# Reading a nanobody interface on the ribonuclease VapC

The target is the ribonuclease VapC from Acidimicrobiia, possibly a single domain of it: MIVDASVGVEIVRKTPLGQRAIQLLDDDLHAPDIFLAEVFHVLKRMTVLKQITSRDAKISAALVGQMPLTFLTVSNYQSQLWDEATKVSSYDAHYVVLAKSLGQPIITLDEKLMRRKDLGVEFVVVR

The starting binder is a 122-residue nanobody (VHH): QVQLAESGGGLVQAGGSLRLSCAASGRISGSFLMGWFRQAPGKERDFVAGILGSDGSTYYADSVKGRFTITRDNYKNTLYLQMDSLKPEDTAVYYCKGAFFDLDSGRYKLVWGQGTLVTVSS

This is the structural model for those sequences.
């Protein structure tokens, strides 16, 4: 199962969607190497918007580091990465390439992404 | 092979209390996540309470806040759920779930228990 960064944030922020995500987690958990950068970006934005304190963001970041994820690089998939980036965001393309490489679903909050039947990837939608 | 076993389910009167246990077995050296879920007849499985990370921060579904208390004994690798002020709507099969570092495989494993039935009569 490939874990989307937004799902990681909901889990460590202990939200209702994070509670649903924990229930849906199954098998070995993977993420692309950009996952941590994306999580940090989200947490930083939440502090700028004053939705959480800097202390809360630091606690959440530490919890992300404890998540049972295997990080995998997509550095050997540059051509495939670009092909997917013509269809989705460059960040989402990393998840799509990894999901195809492993033959595994992506767990995500993004219902719009799951409607992309042309991607050839299975999704587990947290709702 | 990491396994979870729930115990402590049963029949209890409304307003009563029950304590569930979830014992982890196998060659493990830590956990990221332990939590309780429940499935009432004809309903989807829902989150009840969880402990996250090594610091053991707790969180609860709104429906059980103030009535249920989750605790963890890291020495025994056992999760507890103290259920007070029980209501008929708490009637469900209760499952524990956890993510444990398996020393044999060198990987985290996600594991469900088999469940324990709690029946709250009016």
């Amino acid at each position: 199962m490939i874990v989307d960064a937004s799902v990681g944030v909901e889990i460590v922020r202990k939200t209702p969607l994070g509670q649903r995500a924990i229930q849906l987690l199954d098998d070995d958990l993977h993420a692309p190497d950009i996952f941590l950068a994306e999580v940090f970006h989200v947490l930083k934005r939440m502090t700028v918007l004053k939705q959480i304190t800097s202390r809360d963001a630091k606690i959440s970041a530490a919890l992300v580091g404890q998540m049972p994820l295997t990080f995998l690089t997509v550095s050997n998939y540059q051509s495939q990465l670009w092909d997917e980036a013509t269809k989705v965001s460059s960040y989402d393309a990393h998840y799509v390439v990894l999901a195809k490489s492993l033959g595994q679903p992506i767990i995500t909050l993004d219902e719009k992404l799951m409607r992309r039947k042309d991607l050839g990837v299975e999704f587990v939608v947290v709702r | 092979q990491v396994q979870l076993a729930e115990s402590g389910g049963g029949l209890v009167q409304a307003g009563g209390s029950l304590r569930l246990s979830c014992a982890a077995s196998g060659r493990i050296s830590g956990s990221f996540l332990m939590g309780w879920f429940r499935q009432a007849p004809g309903k989807e499985r829902d989150f009840v309470a969880g402990i996250l990370g090594s610091d053991g921060s707790t969180y609860y579904a709104d429906s059980v806040k103030g009535r249920f208390t989750i605790t963890r004994d890291n020495y025994k690798n056992t999760l507890y759920l103290q259920m007070d002020s029980l209501k008929p709507e708490d009637t469900a099969v209760y499952y524990c779930k956890g993510a444990f570092f398996d020393l044999d495989s060198g990987r985290y494993k996600l594991v469900w228990g088999q469940g324990t039935l709690v029946t709250v009569s009016s």

Residues are numbered sequentially along each chain, without an antibody numbering scheme. On the target, the site includes helical residues such as Ile11, Gln19, Ile22, Gln23, Leu63 and Gln66. Beside them, two stretches run from loop into strand: Leu25 to His30, and Met67 to Thr70. The nanobody meets this surface with all three CDRs and part of its framework.

Every structure and outcome here is computed, and none has been checked by experiment. Each step mutates the template, meaning the best design so far, and is compared with it.

## 1. Tyr59 to Pro

Changing Tyr59 to Pro in CDR2 scores far below the template. The tyrosine lies against the target's Lys14, Gln19 and Ile22, whereas proline reaches only Lys14. A broad aromatic ring probably covers this patch in a way that a short side chain cannot, and proline may also strain the backbone. The template keeps Tyr59.

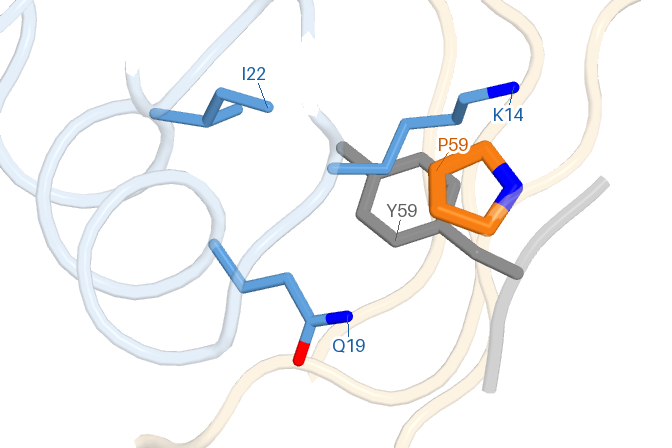
Tyr59 to Pro beside the target's Lys14, Gln19 and Ile22, with the old side chain in gray, the new one in orange and target residues in blue. Only one of the repeated predictions is pictured each time, with dashes for its possible hydrogen bonds; the text goes by what most predictions agree on, which may be fewer bonds.

## 2. Leu110 to Tyr

Mutating Leu110 to Tyr in CDR3 is expected to hurt. Leucine rests on the target's Leu25 and Leu29. Tyrosine keeps both, adds Asp26 and Pro68, and makes a backbone hydrogen bond to Asp27, while the binder's Leu52 loses the target's Ile11. Extra contacts need not mean a better fit: the bulky ring may shift the binder's seating. The mutation is dropped.

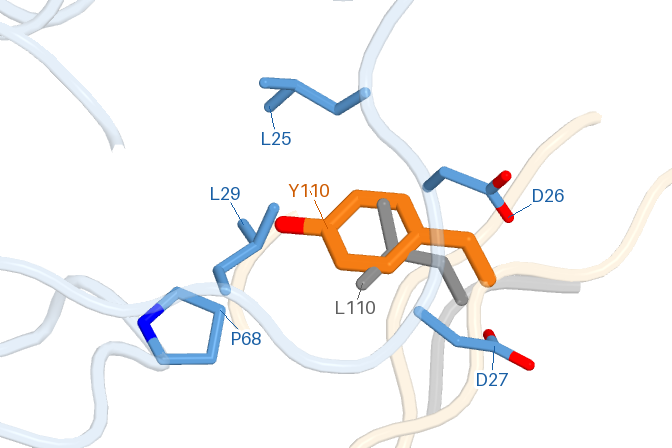
Leu110 to Tyr with the target's Leu25, Asp26, Asp27, Leu29 and Pro68.

## 3. Phe32 to Tyr

With Phe32 changed to Tyr in CDR1, the design is less likely to bind, by the model. Phenylalanine touches the target's Gln66, Met67 and Pro68. Tyrosine retains only Gln66, and its hydroxyl finds no hydrogen bond in return. Other contacts rearrange, and the binder's Arg45 loses its backbone hydrogen bond to the target's Gln23. These losses may outweigh the packing gained elsewhere. The template is unchanged.

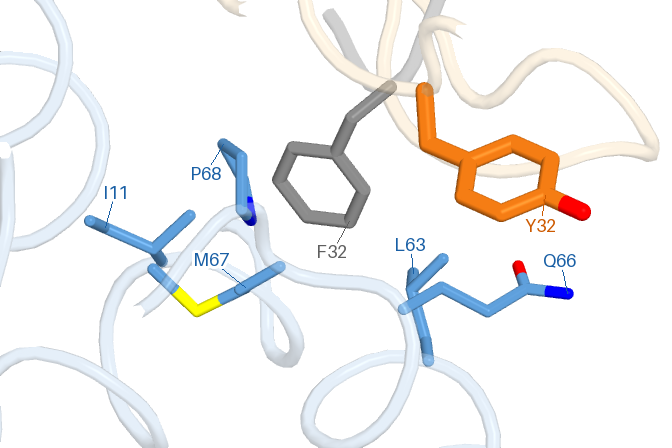
Phe32 to Tyr near the target's Gln66, Met67 and Pro68.

## 4. Phe32 to Leu and Phe100 to Tyr

Combining Phe32 to Leu in CDR1 with Phe100 to Tyr in CDR3 scores below the template. Leu32 touches only the target's Gln66 and has no polar group to offer it. Position 100 makes no lasting target contact with either ring. The Arg45 hydrogen bond disappears again, and the binder's Leu52 leaves the target's Ile11 and Lys14. Position 32 is the more natural suspect, but the pair cannot be separated. Neither mutation is kept.

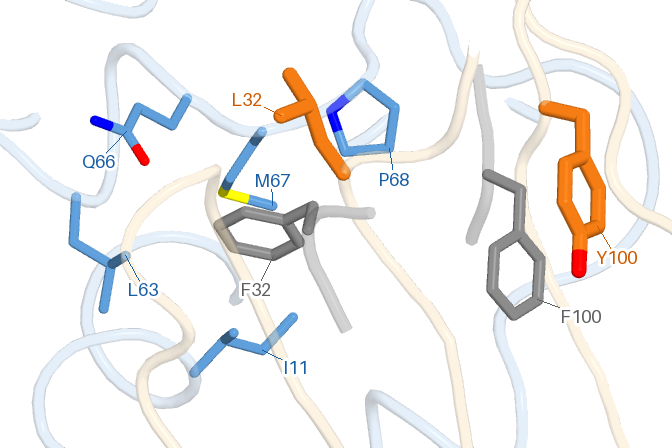
Phe32 to Leu and Phe100 to Tyr, with the target's Gln66, Met67 and Pro68.

## 5. Leu33 to Ile and Gly53 to Arg

Together, Leu33 to Ile in CDR1 and Gly53 to Arg in CDR2 are expected to hurt badly. In the template, Leu33 sits against the target's Ile22, and Gly53 just grazes Leu63 and Gln66. The variant has no reliable predicted placement, so there are no new contacts to read. Arginine may not fit where glycine did, or isoleucine's different branching may matter. Both are discarded.

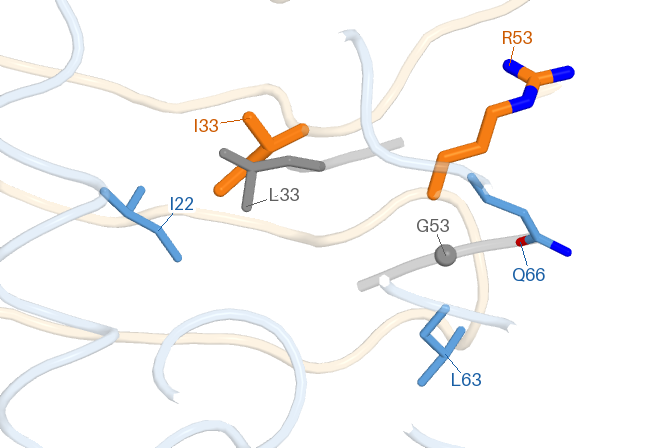
Leu33 to Ile and Gly53 to Arg near the target's Ile22, Leu63 and Gln66.

## 6. Tyr59 to Gly

Replacing Tyr59 with Gly in CDR2 makes binding far less likely, by the model. Glycine has no side chain to lay over the target's Lys14, Gln19 and Ile22, and the binder can no longer be positioned with confidence. Since rigid proline and flexible glycine both do poorly, the missing ring is the simplest shared explanation. Tyr59 stays.

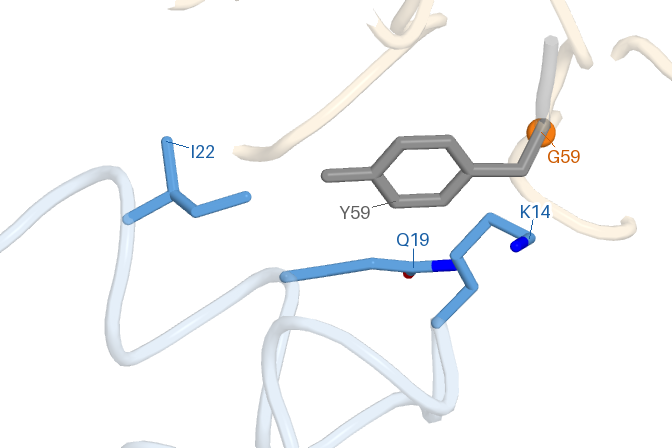
Tyr59 to Gly, laid onto the template's pose, with the target's Lys14, Gln19 and Ile22.

## 7. Leu110 to Ala

The CDR3 mutation Leu110 to Ala scores above the template. Alanine preserves leucine's contacts with the target's Leu25 and Leu29, adds Asp26, and forms a backbone-to-backbone hydrogen bond with Asp27. The binder's Tyr108 gains the same kind of bond with the target's Leu29. A small side chain plausibly lets the two main chains approach and pair.

Elsewhere, the binder's Leu33 and Leu52 pick up the target's Pro68 and Leu63 respectively, while Tyr59 gives up Ile22. This design becomes the template.

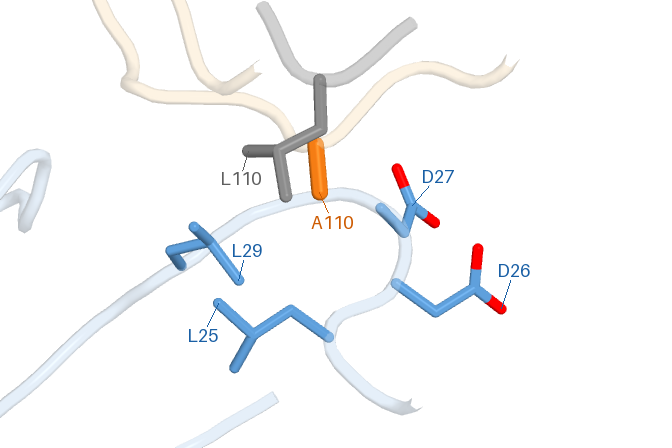
Leu110 to Ala with the target's Leu25, Asp26, Asp27 and Leu29.

## 8. Phe32 to Thr

Changing Phe32 to Thr in CDR1 is expected to help. Threonine gives up the ring's contacts with the target's Met67 and Pro68, as tyrosine and leucine did. Unlike them, it hydrogen-bonds to the backbone of Gln66 while still touching that residue. A short, well-placed hydroxyl seems to repay the lost packing, although the earlier substitutions were made before Ala110 was present. The binder's Lys109 also loses contact with the target's Asp27. Thr32 joins Ala110 in the template.

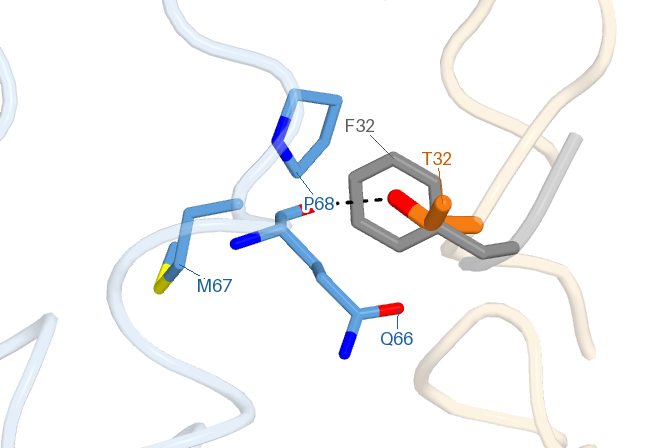
Phe32 to Thr beside the target's Gln66, Met67 and Pro68.

## 9. Ser54 to Thr

Ser54 to Thr, in CDR2, scores about level with the template. Serine hydrogen-bonds to the target's Gln66 through both backbone and side chain, and threonine keeps only the backbone bond. The side-chain bond therefore appears to contribute little. The template retains serine.

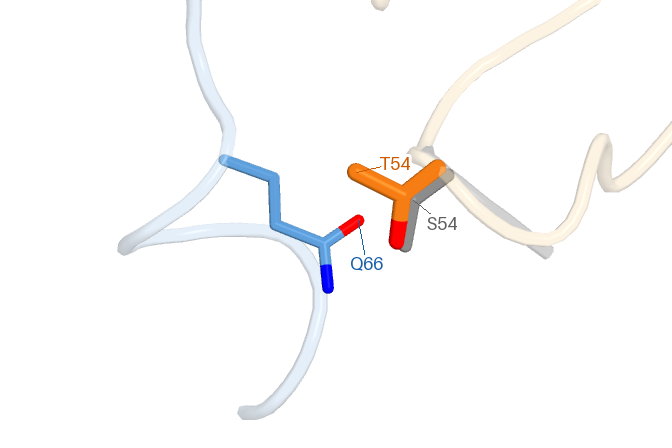
Ser54 to Thr next to the target's Gln66.

## 10. Lys97 to Ile

Mutating Lys97 to Ile in CDR3 is expected to hurt severely. The lysine touches the target's Leu25 and hydrogen-bonds to the backbone of Ile22, Gln23 and Leu25, where a helix ends. Such ends expose carbonyl oxygens that suit a positively charged amine. Isoleucine cannot donate these bonds, which probably explains why no dependable complex is predicted. Lys97 remains.

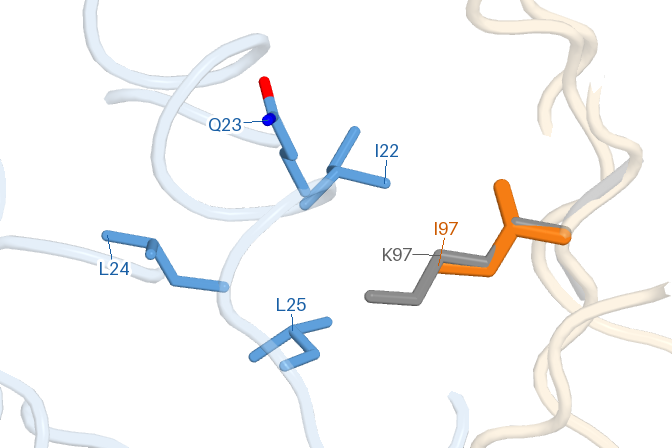
Lys97 to Ile, laid onto the template's pose, with the target's Ile22, Gln23, Leu24 and Leu25.

## 11. Leu33 to Trp and Gly53 to Arg

Pairing Leu33 to Trp in CDR1 with Gly53 to Arg in CDR2 scores far below the template. Leu33 now lies between the target's Ile22 and Pro68, and Gly53 still skims Leu63 and Gln66. With both side chains enlarged, the variant's placement is uncertain, perhaps through crowding. Arg53 is shared with step 5, but position 33 changes both times, so neither can be singled out. The pair is not adopted.

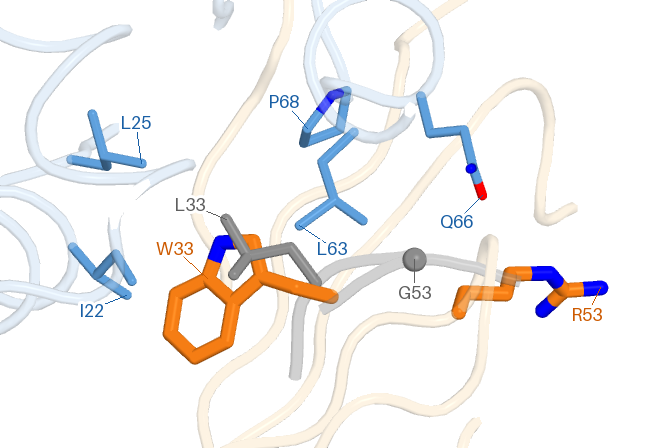
Leu33 to Trp and Gly53 to Arg, laid onto the template's pose, with the target's Ile22, Leu63, Gln66 and Pro68.

## 12. Arg107 to Gly

After Arg107 is changed to Gly in CDR3, binding is about as likely as before, by the model. Arginine forms a salt bridge with the target's Asp28 and leans on His30. Glycine loses both and only brushes Thr70, while the binder's Lys109 regains the target's Asp27. The salt bridge looks dispensable, perhaps because water competes for these charges. The template stays as it is.

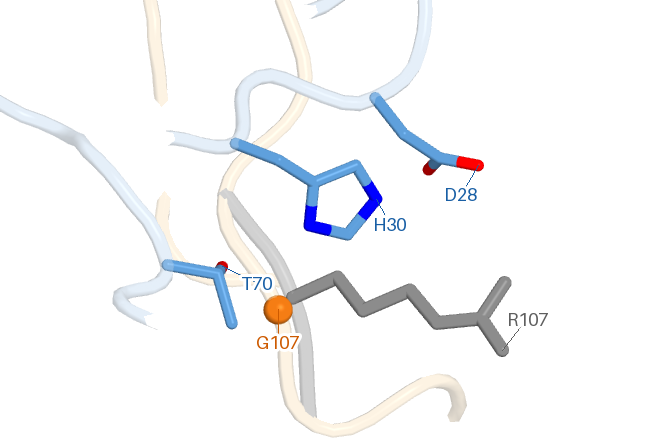
Arg107 to Gly near the target's Asp28, His30 and Thr70.

## 13. Arg107 to Lys

Arg107 to Lys, at the same CDR3 position, is expected to make little difference. Lysine reproduces both the salt bridge with the target's Asp28 and the contact with His30. Keeping the charge and removing it give similar outcomes, which suggests a tolerant position. Arginine is left in place.

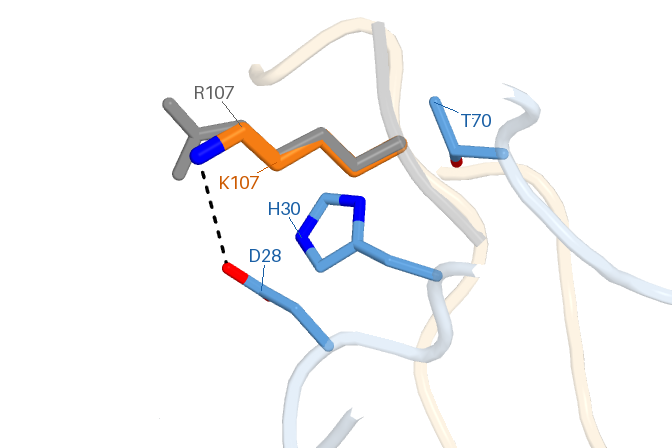
Arg107 to Lys near the target's Asp28, His30 and Thr70.

## 14. Ala110 to Lys

With Ala110 changed to Lys in CDR3, the model finds binding much less likely. Lysine gains a salt bridge with the target's Asp26 and touches Asp27, but loses alanine's packing with Leu25 and Leu29 and its main-chain bond with Asp27. Framework contacts shift too, including loss of the bond from the binder's Arg45 to the target's Gln23. The long, charged side chain seems to disrupt a close fit that the salt bridge cannot replace. Ala110 is retained.

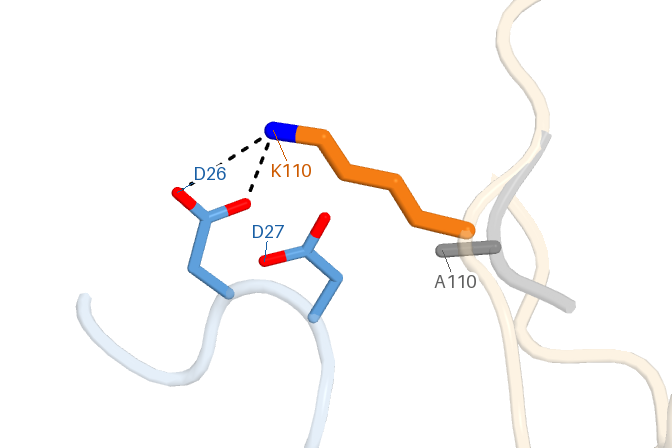
Ala110 to Lys, with the old binder laid onto the new pose, beside the target's Asp26 and Asp27.

## 15. Leu33 to Lys and Ala110 to Ile

Leu33 to Lys in CDR1, made together with Ala110 to Ile in CDR3, scores far below the template. No trustworthy arrangement of the complex emerges. Lysine would put a charge between the target's nonpolar Ile22 and Pro68, while isoleucine would add bulk where alanine sits close to Leu25 and Leu29. Either could be responsible, and neither is carried forward.

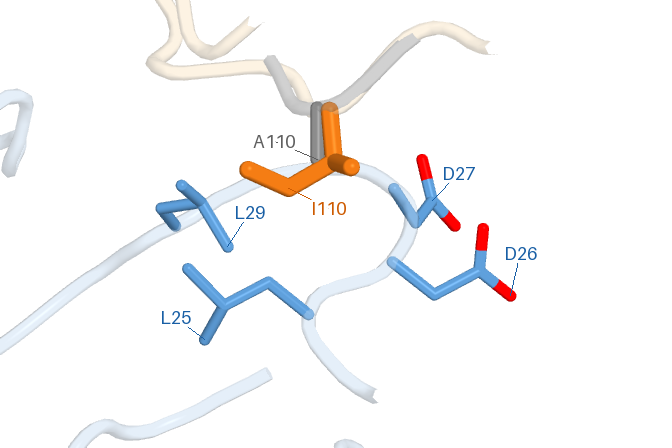
Ala110 to Ile, laid onto the template's pose, with the target's Leu25, Asp26, Asp27 and Leu29.

## 16. Lys97 to Ile and Tyr108 to His

The CDR3 pair Lys97 to Ile and Tyr108 to His is expected to hurt greatly. In the template, Tyr108 rests on the target's Pro68 and Leu69 and makes backbone hydrogen bonds with Leu29 and Thr70. The variant cannot be placed reliably. Ile97 alone has that effect in step 10, probably by removing lysine's hydrogen bonds, so this says little about histidine. Both mutations are set aside.

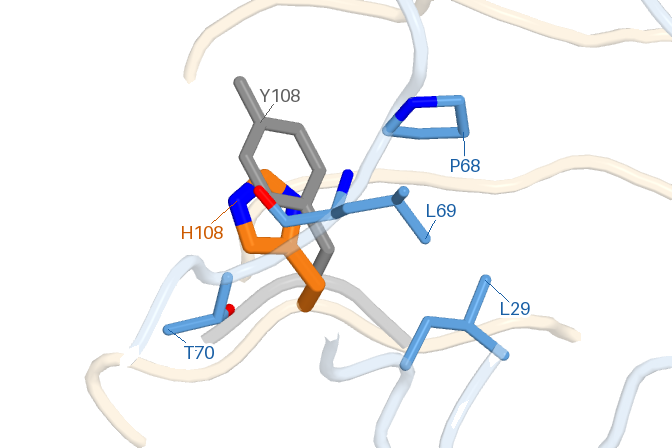
Tyr108 to His, laid onto the template's pose, with the target's Leu29, Pro68, Leu69 and Thr70.

## 17. Ser54 to Thr and Ser57 to Asp

Together, the CDR2 mutations Ser54 to Thr and Ser57 to Asp make binding more likely, by the model. Thr54 keeps the backbone hydrogen bond to the target's Gln66 and replaces serine's side-chain bond with packing. Ser57 hydrogen-bonds to the target's Lys14, whereas Asp57 packs against it and forms a salt bridge. The binder's Leu52 also gains contact with that lysine, and Arg45 with the target's Gln23.

Since Thr54 alone is neutral on this template, the gain probably comes from pairing Asp57 with the positive Lys14, though the mutations may cooperate. Both are kept.

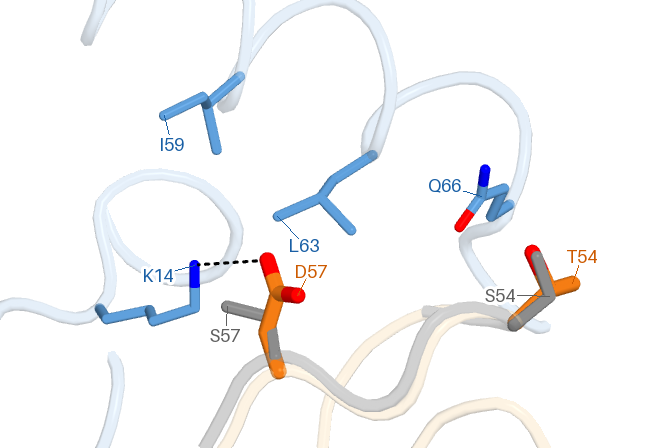
Ser57 to Asp and Ser54 to Thr with the target's Lys14, Ile59, Leu63 and Gln66.

## The resulting design

The best design overall comes from step 17 and carries Thr32, Thr54, Asp57 and Ala110. It scores far above the starting nanobody, and its interface is predicted with confidence.

Its sequence is: QVQLAESGGGLVQAGGSLRLSCAASGRISGSTLMGWFRQAPGKERDFVAGILGTDGDTYYADSVKGRFTITRDNYKNTLYLQMDSLKPEDTAVYYCKGAFFDLDSGRYKAVWGQGTLVTVSS

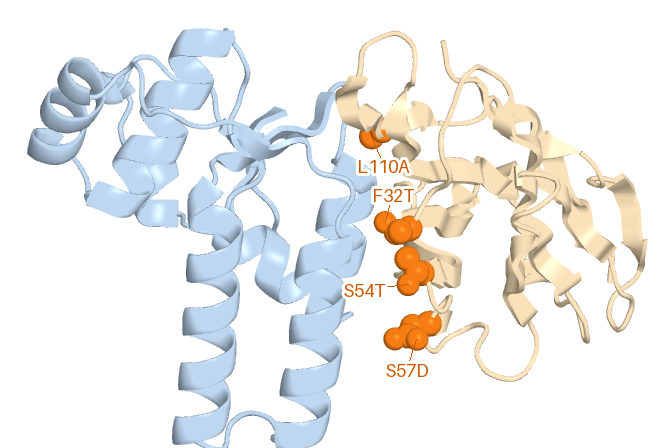
The final complex, with the target in pale blue, the binder in pale orange and side chains that differ from the start as orange spheres.

## What this target wants from a binder

The predictions favor a CDR3 that engages the target's backbone. Lys97 supplies hydrogen bond donors to Ile22, Gln23 and Leu25. A small, nonpolar residue at binder position 110 appears to let the main chain pair with the target's Asp27, alongside Tyr108 pairing with Leu29.

In CDR2, they favor tyrosine at 59 over the target's Lys14 and Gln19, and probably an acid at 57 facing Lys14. In CDR1, they favor threonine at 32, bonded to the backbone of the target's Gln66. The framework's Phe37, Arg45, Phe47 and Trp112 cover the target helix bearing Gln19, Ile22 and Gln23, though none is tested by mutation. Binder position 107 is tolerant, and 54 accepts serine or threonine.

The predictions argue against removing the ring at 59, replacing the amine at 97 with a hydrocarbon, or placing a large or charged side chain at 110. Leu33 and Gly53 are best left alone, although they change only in paired mutations. Finally, a salt bridge is favored only in context: it accompanies a gain at the target's Lys14, is dispensable for position 107 at Asp28, and does not make up for lost packing and backbone pairing when formed with Asp26.